# Edits to a Nanobody Against the Phosphocarrier Protein HPr

The target is phosphocarrier protein HPr from the Terrabacteria group; the sequence shown may be one domain of it.

Target: MAVERTVTVQHPEGLHARPAAMFVQMASRYASEIEVEAKGQKSSAKSILGVLKLGVSRGEAVTIRATGADEEAAVEGLAAFLAGEADRGATS

Starting binder, a nanobody, numbered sequentially from its first residue: QVQLQESGGGLVQAGGSLRLSCAVSGSISSIFIMDWYRQAPGKQRELVASLILGRVTVYADSVKGRFTITRDNAKNTVYLQMNSLKPEDTAVYYCHALSLSPSSPYGTDQYWGQGTQVTVSS

The two are predicted to dock like this:
Amino acid sequence: MAVERTVTVQHPEGLHARPAAMFVQMASRYASEIEVEAKGQKSSAKSILGVLKLGVSRGEAVTIRATGADEEAAVEGLAAFLAGEADRGATS
Amino acid sequence: QVQLQESGGGLVQAGGSLRLSCAVSGSISSIFIMDWYRQAPGKQRELVASLILGRVTVYADSVKGRFTITRDNAKNTVYLQMNSLKPEDTAVYYCHALSLSPSSPYGTDQYWGQGTQVTVSS
Repeated sequence: MAVERTVTVQHPEGLHARPAAMFVQMASRYASEIEVEAKGQKSSAKSILGVLKLGVSRGEAVTIRATGADEEAAVEGLAAFLAGEADRGATS
Repeated sequence: QVQLQESGGGLVQAGGSLRLSCAVSGSISSIFIMDWYRQAPGKQRELVASLILGRVTVYADSVKGRFTITRDNAKNTVYLQMNSLKPEDTAVYYCHALSLSPSSPYGTDQYWGQGTQVTVSS
């Protein structure tokens, strides 16, 4: 069974620029197949071009759908990122 | 420029433990993912563990429950604690860092250490 979660994107840039680059790289660490859906369009969460083509702005909803061994962790991690968990200068 | 230096590898008996260290130096402020990869002879390099944004951990199924990735912010060092080691864990282990590129909104830069050998005897 796939796991899915819908979240509102809180990053000022939406799912573009640096948030998009970060999202795709985070998604790529999970073994699961991960799909992102917004505005009736679907893409692999692991494809930067696919993610950018969704055209997601701040305040728009996206659905993250994962299937695989780490599907719950993938959905939780990616949803938290889109919901605006701040980058606290992760290395210090 | 980011420099990564692994240490802590060695020879250990099956069932034993080792802790690998990856010391991080240079321009570290834009690093958002730290990884451990491993490569056994004749095999492709594989992702072992990731620390994302300093807090989210991801593990390969083959090591889940046995390996733990952690970070010491004061020392700018990432660790891989390896417990219940098996002969199939024998490999060169590589530290890897992914940073945001300053020159492109979509770009990332990656950095690799030179690796540390882990050998698990039966």

Nothing here was measured in a laboratory: the structures and the effects on binding are all computed predictions.

1. Step 1 makes two edits to the starting binder: valine 56 to phenylalanine in CDR2 and serine 101 to asparagine in CDR3. Compared with the template, the double variant is predicted to bind better, so it becomes the new template. Val56 only grazes the target's Tyr30, whereas Phe56 lies against Gly77 and Ala86. Ser101 makes slight contact with the target's Arg18; Asn101 hydrogen-bonds to it through its backbone, as Pro102 beside it now does too. Binder Ile52 also reaches Tyr30. The larger aromatic surface at 56 probably helps, but the two edits are not separated.

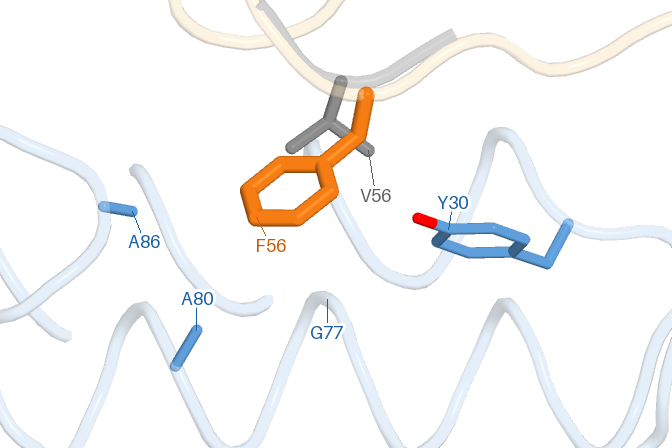
Valine 56 to phenylalanine, with the old side chain in gray, the new one in orange and target residues Tyr30, Gly77, Ala80 and Ala86 in blue. These views use one predicted model apiece and draw its polar contacts as dashes; only those that persist from model to model count as bonds in the text.

2. Step 2 combines arginine 55 to tryptophan in CDR2 with proline 105 to methionine in CDR3. In terms of predicted binding, the pair is a large step backward, and the template stays. In the template, the Arg55 side chain hydrogen-bonds to the backbone of the target's Glu85, while Pro105 rests on Ala17 and pairs backbone to backbone with Arg18. With both edits, the model finds no placement it trusts. Tryptophan gives up arginine's positive charge, which may matter near Glu85, but the shares of the two edits remain unknown.

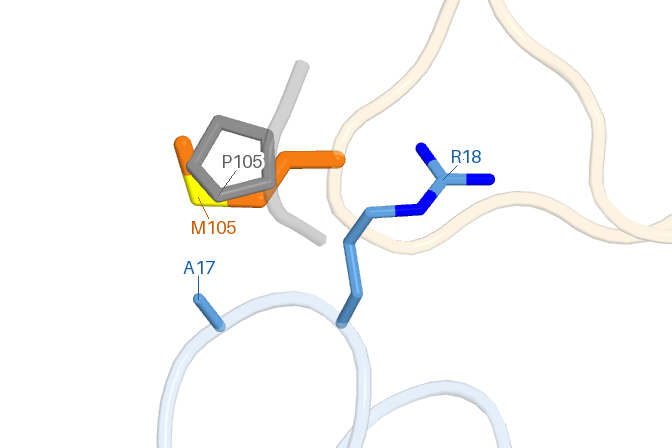
Proline 105 to methionine, shown with target residues Ala17 and Arg18.

3. Step 3 changes leucine 53 to lysine in CDR2. The model suggests that this edit severely hinders recognition of the target, so the template is kept. Leu53 sits against the target's Met26 and Phe81, two nonpolar side chains. For Lys53 no reliable docked arrangement emerges. The likely reason is that a charged group is poorly suited to a greasy patch.

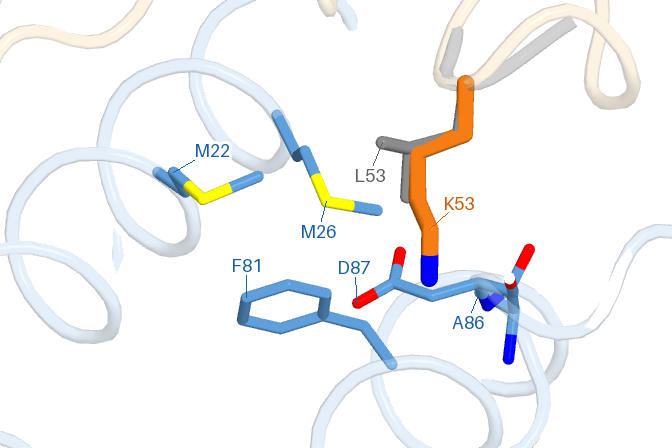
Leucine 53 to lysine, laid onto the earlier design's pose, with target residues Met22, Met26, Phe81, Ala86 and Asp87.

4. Step 4 changes asparagine 101 to phenylalanine in CDR3. With this edit the binder is likely a poorer one than the template, which therefore stands. The backbone of Asn101 hydrogen-bonds to the target's Arg18; Phe101 merely brushes that residue. Phe56 picks up Ala80 elsewhere, without making up the predicted loss. Since the lost bond belongs to the backbone, the bulky ring may have displaced the loop rather than removed a needed side chain.

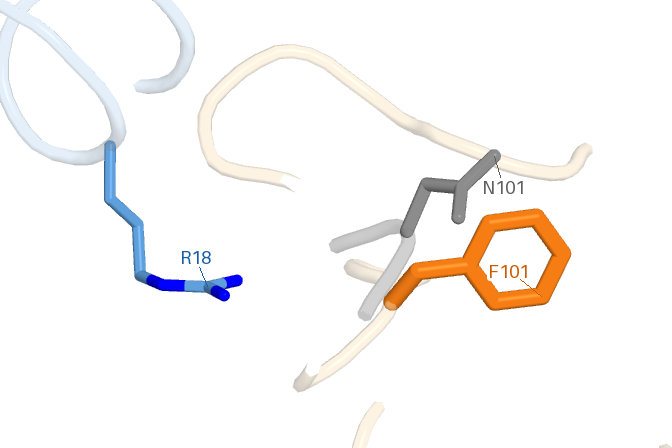
Asparagine 101 to phenylalanine, shown with target residue Arg18.

5. Step 5 pairs serine 50 to tyrosine in CDR2 with proline 102 to glutamate in CDR3. If both are engineered into the binder, the target is expected to find it a much looser partner; the template does not change. Ser50 is a small residue resting on the target's Arg29, and Pro102 offers a backbone hydrogen bond to Arg18. The double variant yields no dependable pose. Crowding by Tyr50 is one plausible cause, but the contacts cannot divide the blame.

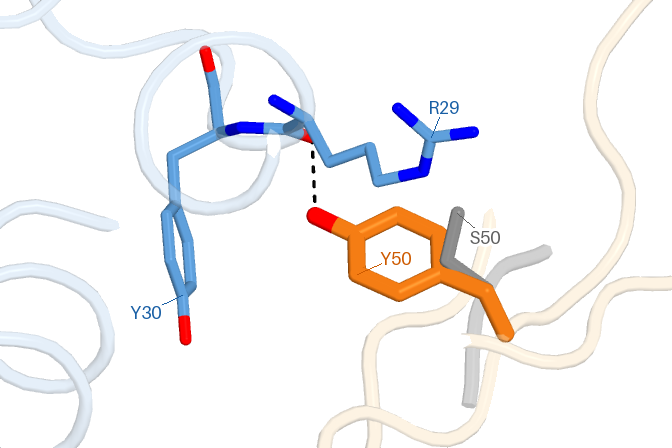
Serine 50 to tyrosine, shown with target residues Arg29 and Tyr30.

6. Step 6 changes leucine 53 to isoleucine. If this edit is introduced, binding is predicted to weaken, and the template is retained. Leu53 touches the target's Met26 and Phe81; Ile53 leans on Ala86 instead. Phe56 gains Ala80, but Pro105 loses its backbone pairing with Arg18. Both side chains are nonpolar, so the difference probably lies in shape: isoleucine branches closer to the backbone.

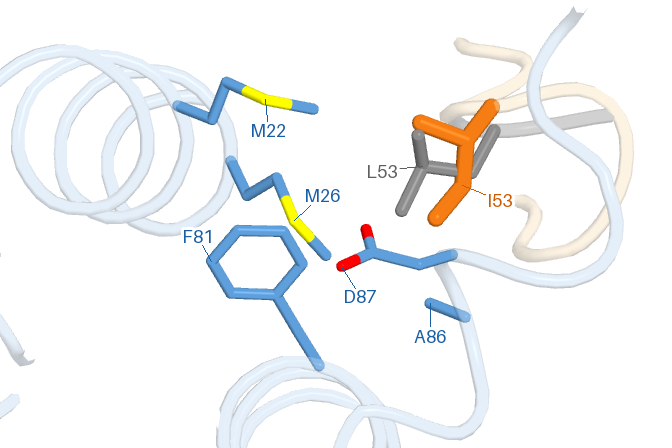
Leucine 53 to isoleucine, shown with target residues Met22, Met26, Phe81, Ala86 and Asp87.

7. Step 7 joins phenylalanine 56 to lysine with proline 105 to methionine. Compared with the template, this variant is predicted to bind worse, and it is set aside. Phe56 covers the target's Gly77 and Ala86, while Lys56 lies on Ala80. Met105 only skims Ala21, losing proline's contact with Ala17 and its backbone pairing with Arg18. The whole binder shifts: Phe32 and Ile33 leave Gln25, although Leu47 gains Tyr30, Ile52 gains Gly77 and Ser50 hydrogen-bonds to Arg29. Losing the aromatic ring may contribute, but neither edit is isolated.

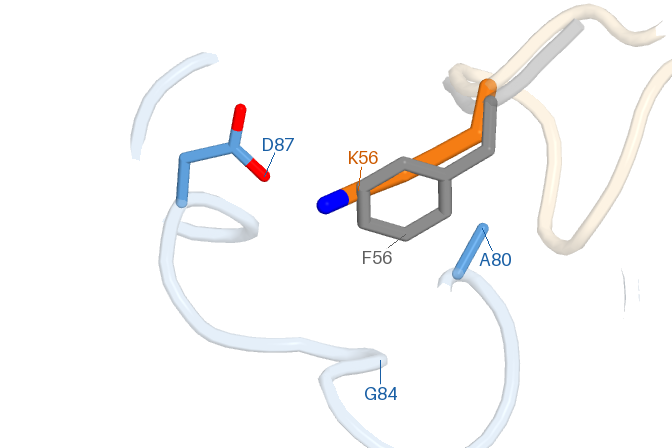
Phenylalanine 56 to lysine, with the old binder laid onto the new pose and target residues Ala80, Gly84 and Asp87.

8. Step 8 combines arginine 55 to lysine with valine 58 to threonine, both in CDR2. In terms of predicted binding, this is a large step backward from the template, which remains in place. Arg55 had bonded to the backbone of Glu85, and Val58 had covered the target's Arg29 and Tyr30; neither replacement holds a lasting contact. The pose moves, Leu47 and Ser50 leave Arg29, and Asn101 loses its bond to Arg18. Lysine keeps the positive charge, so charge alone does not seem to be enough at 55, though the threonine may share the cost.

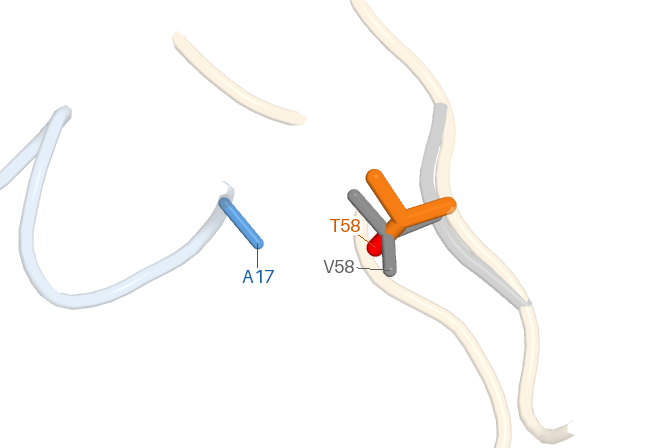
Valine 58 to threonine, with the old binder laid onto the new pose and target residue Ala17.

9. Step 9 pairs serine 50 to glycine with serine 103 to isoleucine in CDR3. The model suggests that the pair strongly hinders recognition of the target; the template holds. Ser50 rests on the target's Arg29, and Ser103 has only a passing contact with Arg18. After the edits, the docked position can no longer be predicted with confidence. Glycine has no side chain to lay on Arg29, and isoleucine adds greasy bulk near a charged residue; either could matter.

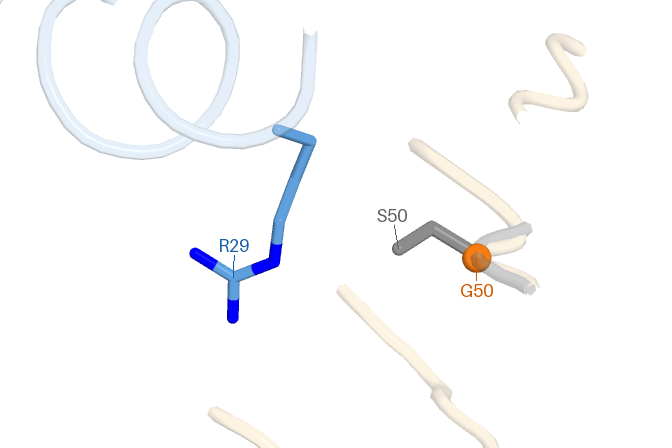
Serine 50 to glycine, laid onto the earlier design's pose, with target residue Arg29.

10. Step 10 joins leucine 53 to asparagine with tyrosine 106 to phenylalanine in CDR3. The double variant is likely a poorer binder than the template, which carries on. Asn53 keeps no lasting hold on the target, where Leu53 had Met26 and Phe81. Phe106 retains Tyr106's contacts with Ala17 and Leu52 and adds Ile48. Phe56 gains Met26 and Ala80, but Ile52 leaves Tyr30 and Pro105 loses both Ala17 and its pairing with Arg18. Polar Asn53 is the likelier culprit, though this step does not prove it.

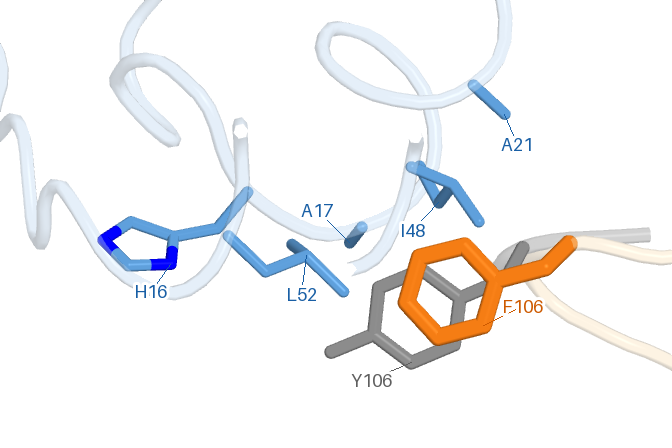
Tyrosine 106 to phenylalanine, shown with target residues His16, Ala17, Ala21, Ile48 and Leu52.

11. Step 11 changes arginine 55 to leucine, alone. If it is engineered into the binder, the target is expected to find it a far looser partner, so the template is unchanged. The Arg55 side chain hydrogen-bonds to the backbone of Glu85; leucine's cannot form any such bond and carries no charge. No credible pose is recovered, which suggests that position 55 needs a polar, charged group.

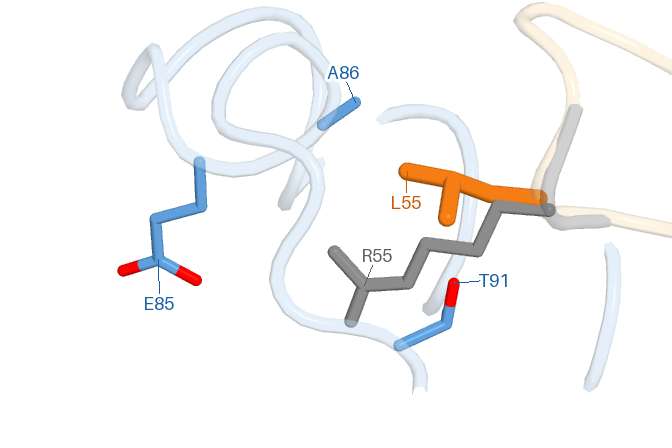
Arginine 55 to leucine, laid onto the earlier design's pose, with target residues Glu85, Ala86 and Thr91.

12. Step 12 changes aspartate 35 to lysine in CDR1. If this edit is introduced, binding is predicted to weaken greatly, and the template persists. Asp35 forms a salt bridge with the target's Arg29. Lysine reverses the charge, setting positive against positive, and the model cannot place the variant with any assurance. Repulsion is the natural inference.

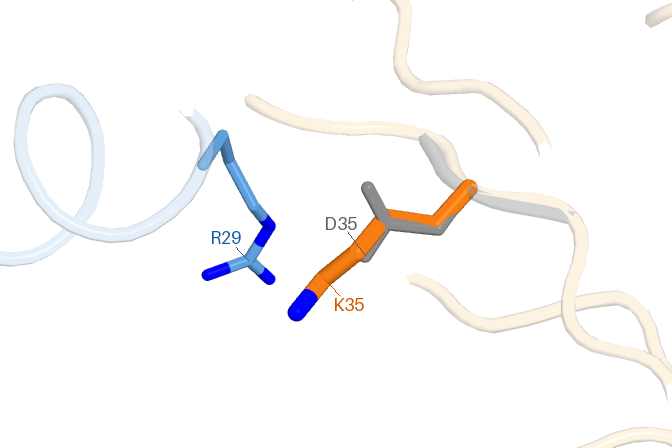
Aspartate 35 to lysine, laid onto the earlier design's pose, with target residue Arg29.

13. Step 13 changes proline 102 to tyrosine. Compared with the template, the variant is predicted to bind about equally well, and the template keeps Pro102. Tyr102 preserves the backbone hydrogen bond to the target's Arg18 and also lays its side chain on that residue, but neighboring Asn101 loses its own backbone bond there. The gain and the loss may roughly cancel.

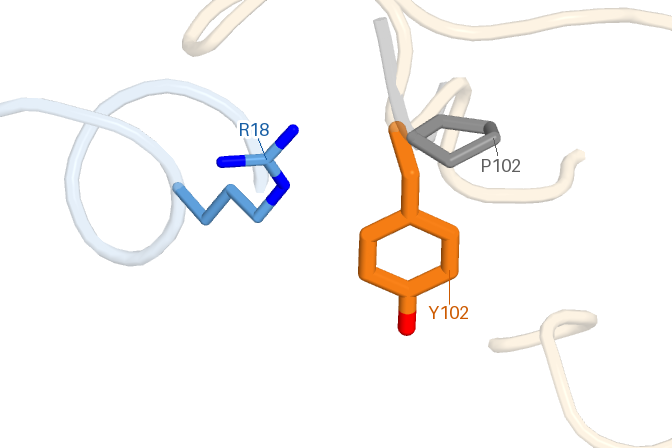
Proline 102 to tyrosine, shown with target residue Arg18.

14. Step 14 changes phenylalanine 56 to glycine. In terms of predicted binding, this is a large step backward, and the template is left as it was. Phe56 covers the target's Gly77 and Ala86; glycine has no side chain with which to cover anything, and no trustworthy pose results. This single edit suggests that the template depends on the bulk at 56.

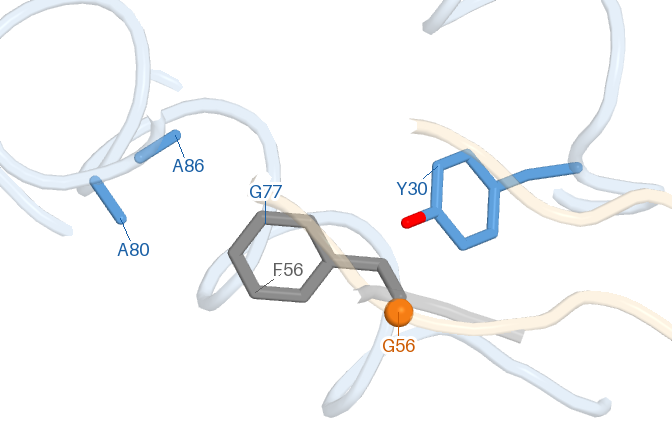
Phenylalanine 56 to glycine, laid onto the earlier design's pose, with target residues Tyr30, Gly77, Ala80 and Ala86.

15. Step 15 pairs arginine 55 to asparagine with valine 58 to lysine. The model suggests that the two together badly hinder recognition of the target; the template stays. Asn55 is shorter than arginine and uncharged, while Lys58 puts a positive charge where Val58 had covered Arg29 and Tyr30. The predicted complex loses its definition. Either change could be responsible, and the pair cannot say which.

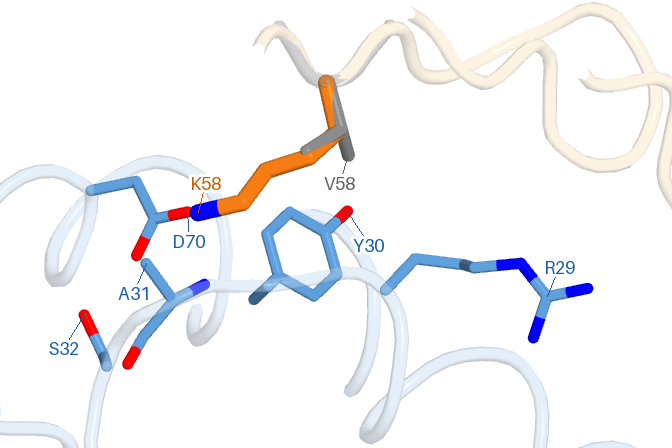
Valine 58 to lysine, laid onto the earlier design's pose, with target residues Arg29, Tyr30, Ala31, Ser32 and Asp70.

16. Step 16 changes isoleucine 52 to tyrosine in CDR2. With this edit the binder is likely a better one than the template, and it becomes the new template. Ile52 touches the target's Met26, Arg29 and Tyr30. Tyr52 keeps Met26 and Tyr30, gives up Arg29, adds Gly77 and hydrogen-bonds to Tyr30. Nearby, Arg55 exchanges its bond to the Glu85 backbone for a salt bridge with Glu85, Leu53 reaches Glu85 and Phe56 reaches Ala80. Tyrosine probably suits this spot by offering both a ring and a polar group.

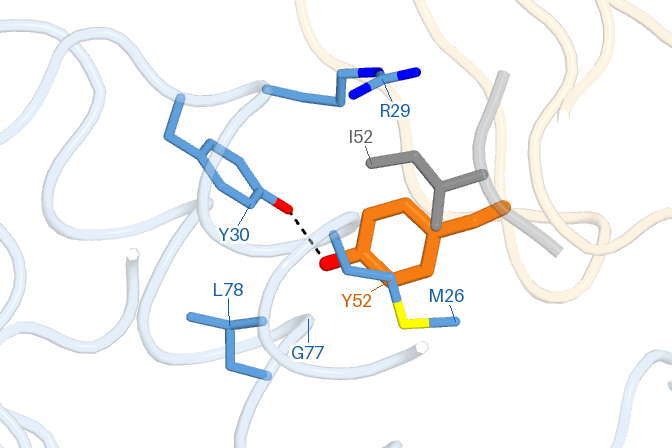
Isoleucine 52 to tyrosine, shown with target residues Met26, Arg29, Tyr30, Gly77 and Leu78.

17. Step 17 changes tyrosine 52 to phenylalanine, which removes only the hydroxyl. If it is engineered into the binder, the target is expected to find it a much looser partner, and the template remains. Phe52 keeps Met26 and gains Phe81, but loses Tyr30, Gly77 and the hydrogen bond. Binder Arg71 also loses its salt bridge with the target's Asp87. The hydroxyl therefore appears important, although the size of the predicted drop is more than one lost bond readily explains.

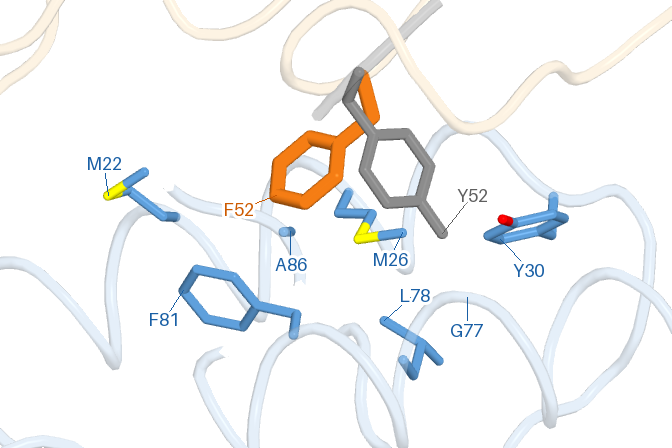
Tyrosine 52 to phenylalanine, shown with target residues Met22, Met26, Tyr30, Gly77, Leu78, Phe81 and Ala86.

The best design overall is the one from step 16, which carries Phe56, Asn101 and Tyr52. It is predicted to bind far better than the starting binder.

Final binder: QVQLQESGGGLVQAGGSLRLSCAVSGSISSIFIMDWYRQAPGKQRELVASLYLGRFTVYADSVKGRFTITRDNAKNTVYLQMNSLKPEDTAVYYCHALSLNPSSPYGTDQYWGQGTQVTVSS

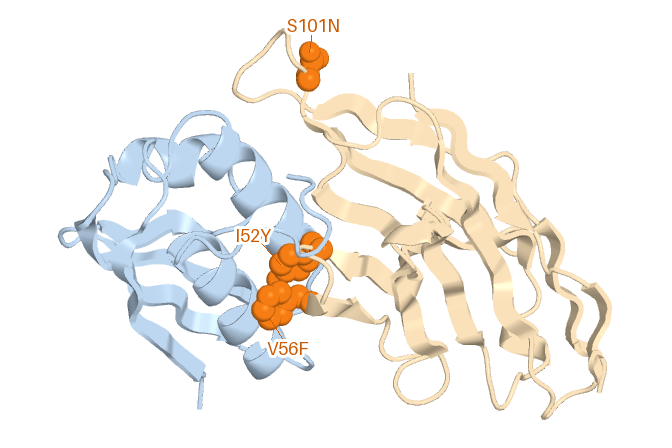
The whole final complex, with the target in pale blue, the binder in pale orange and the side chains that differ from the start as orange spheres.

What does this target want from a binder? The predictions favor a CDR2 that is largely nonpolar but carries polar groups at set points. Position 52 favors tyrosine, with its ring and hydroxyl together. Position 53 favors leucine: isoleucine and lysine each fare worse alone, and asparagine does so in a pair. Position 56 favors a large aromatic; glycine fails badly alone, and lysine does worse alongside another edit. Position 55 favors arginine, facing Glu85. Leucine there is costly by itself, while tryptophan, lysine and asparagine were tried only in pairs.

Around the target's Arg29, the predictions favor a negative charge at 35 and no added positive charge. Small Ser50 and nonpolar Val58 look worth keeping, though their replacements were tested only in combination. In CDR3, backbone bonds to Arg18 recur in the better designs. Asparagine at 101 is preferred to phenylalanine, position 102 tolerates proline or tyrosine, and Pro105 is best left alone, with the caution that methionine there was never tested by itself.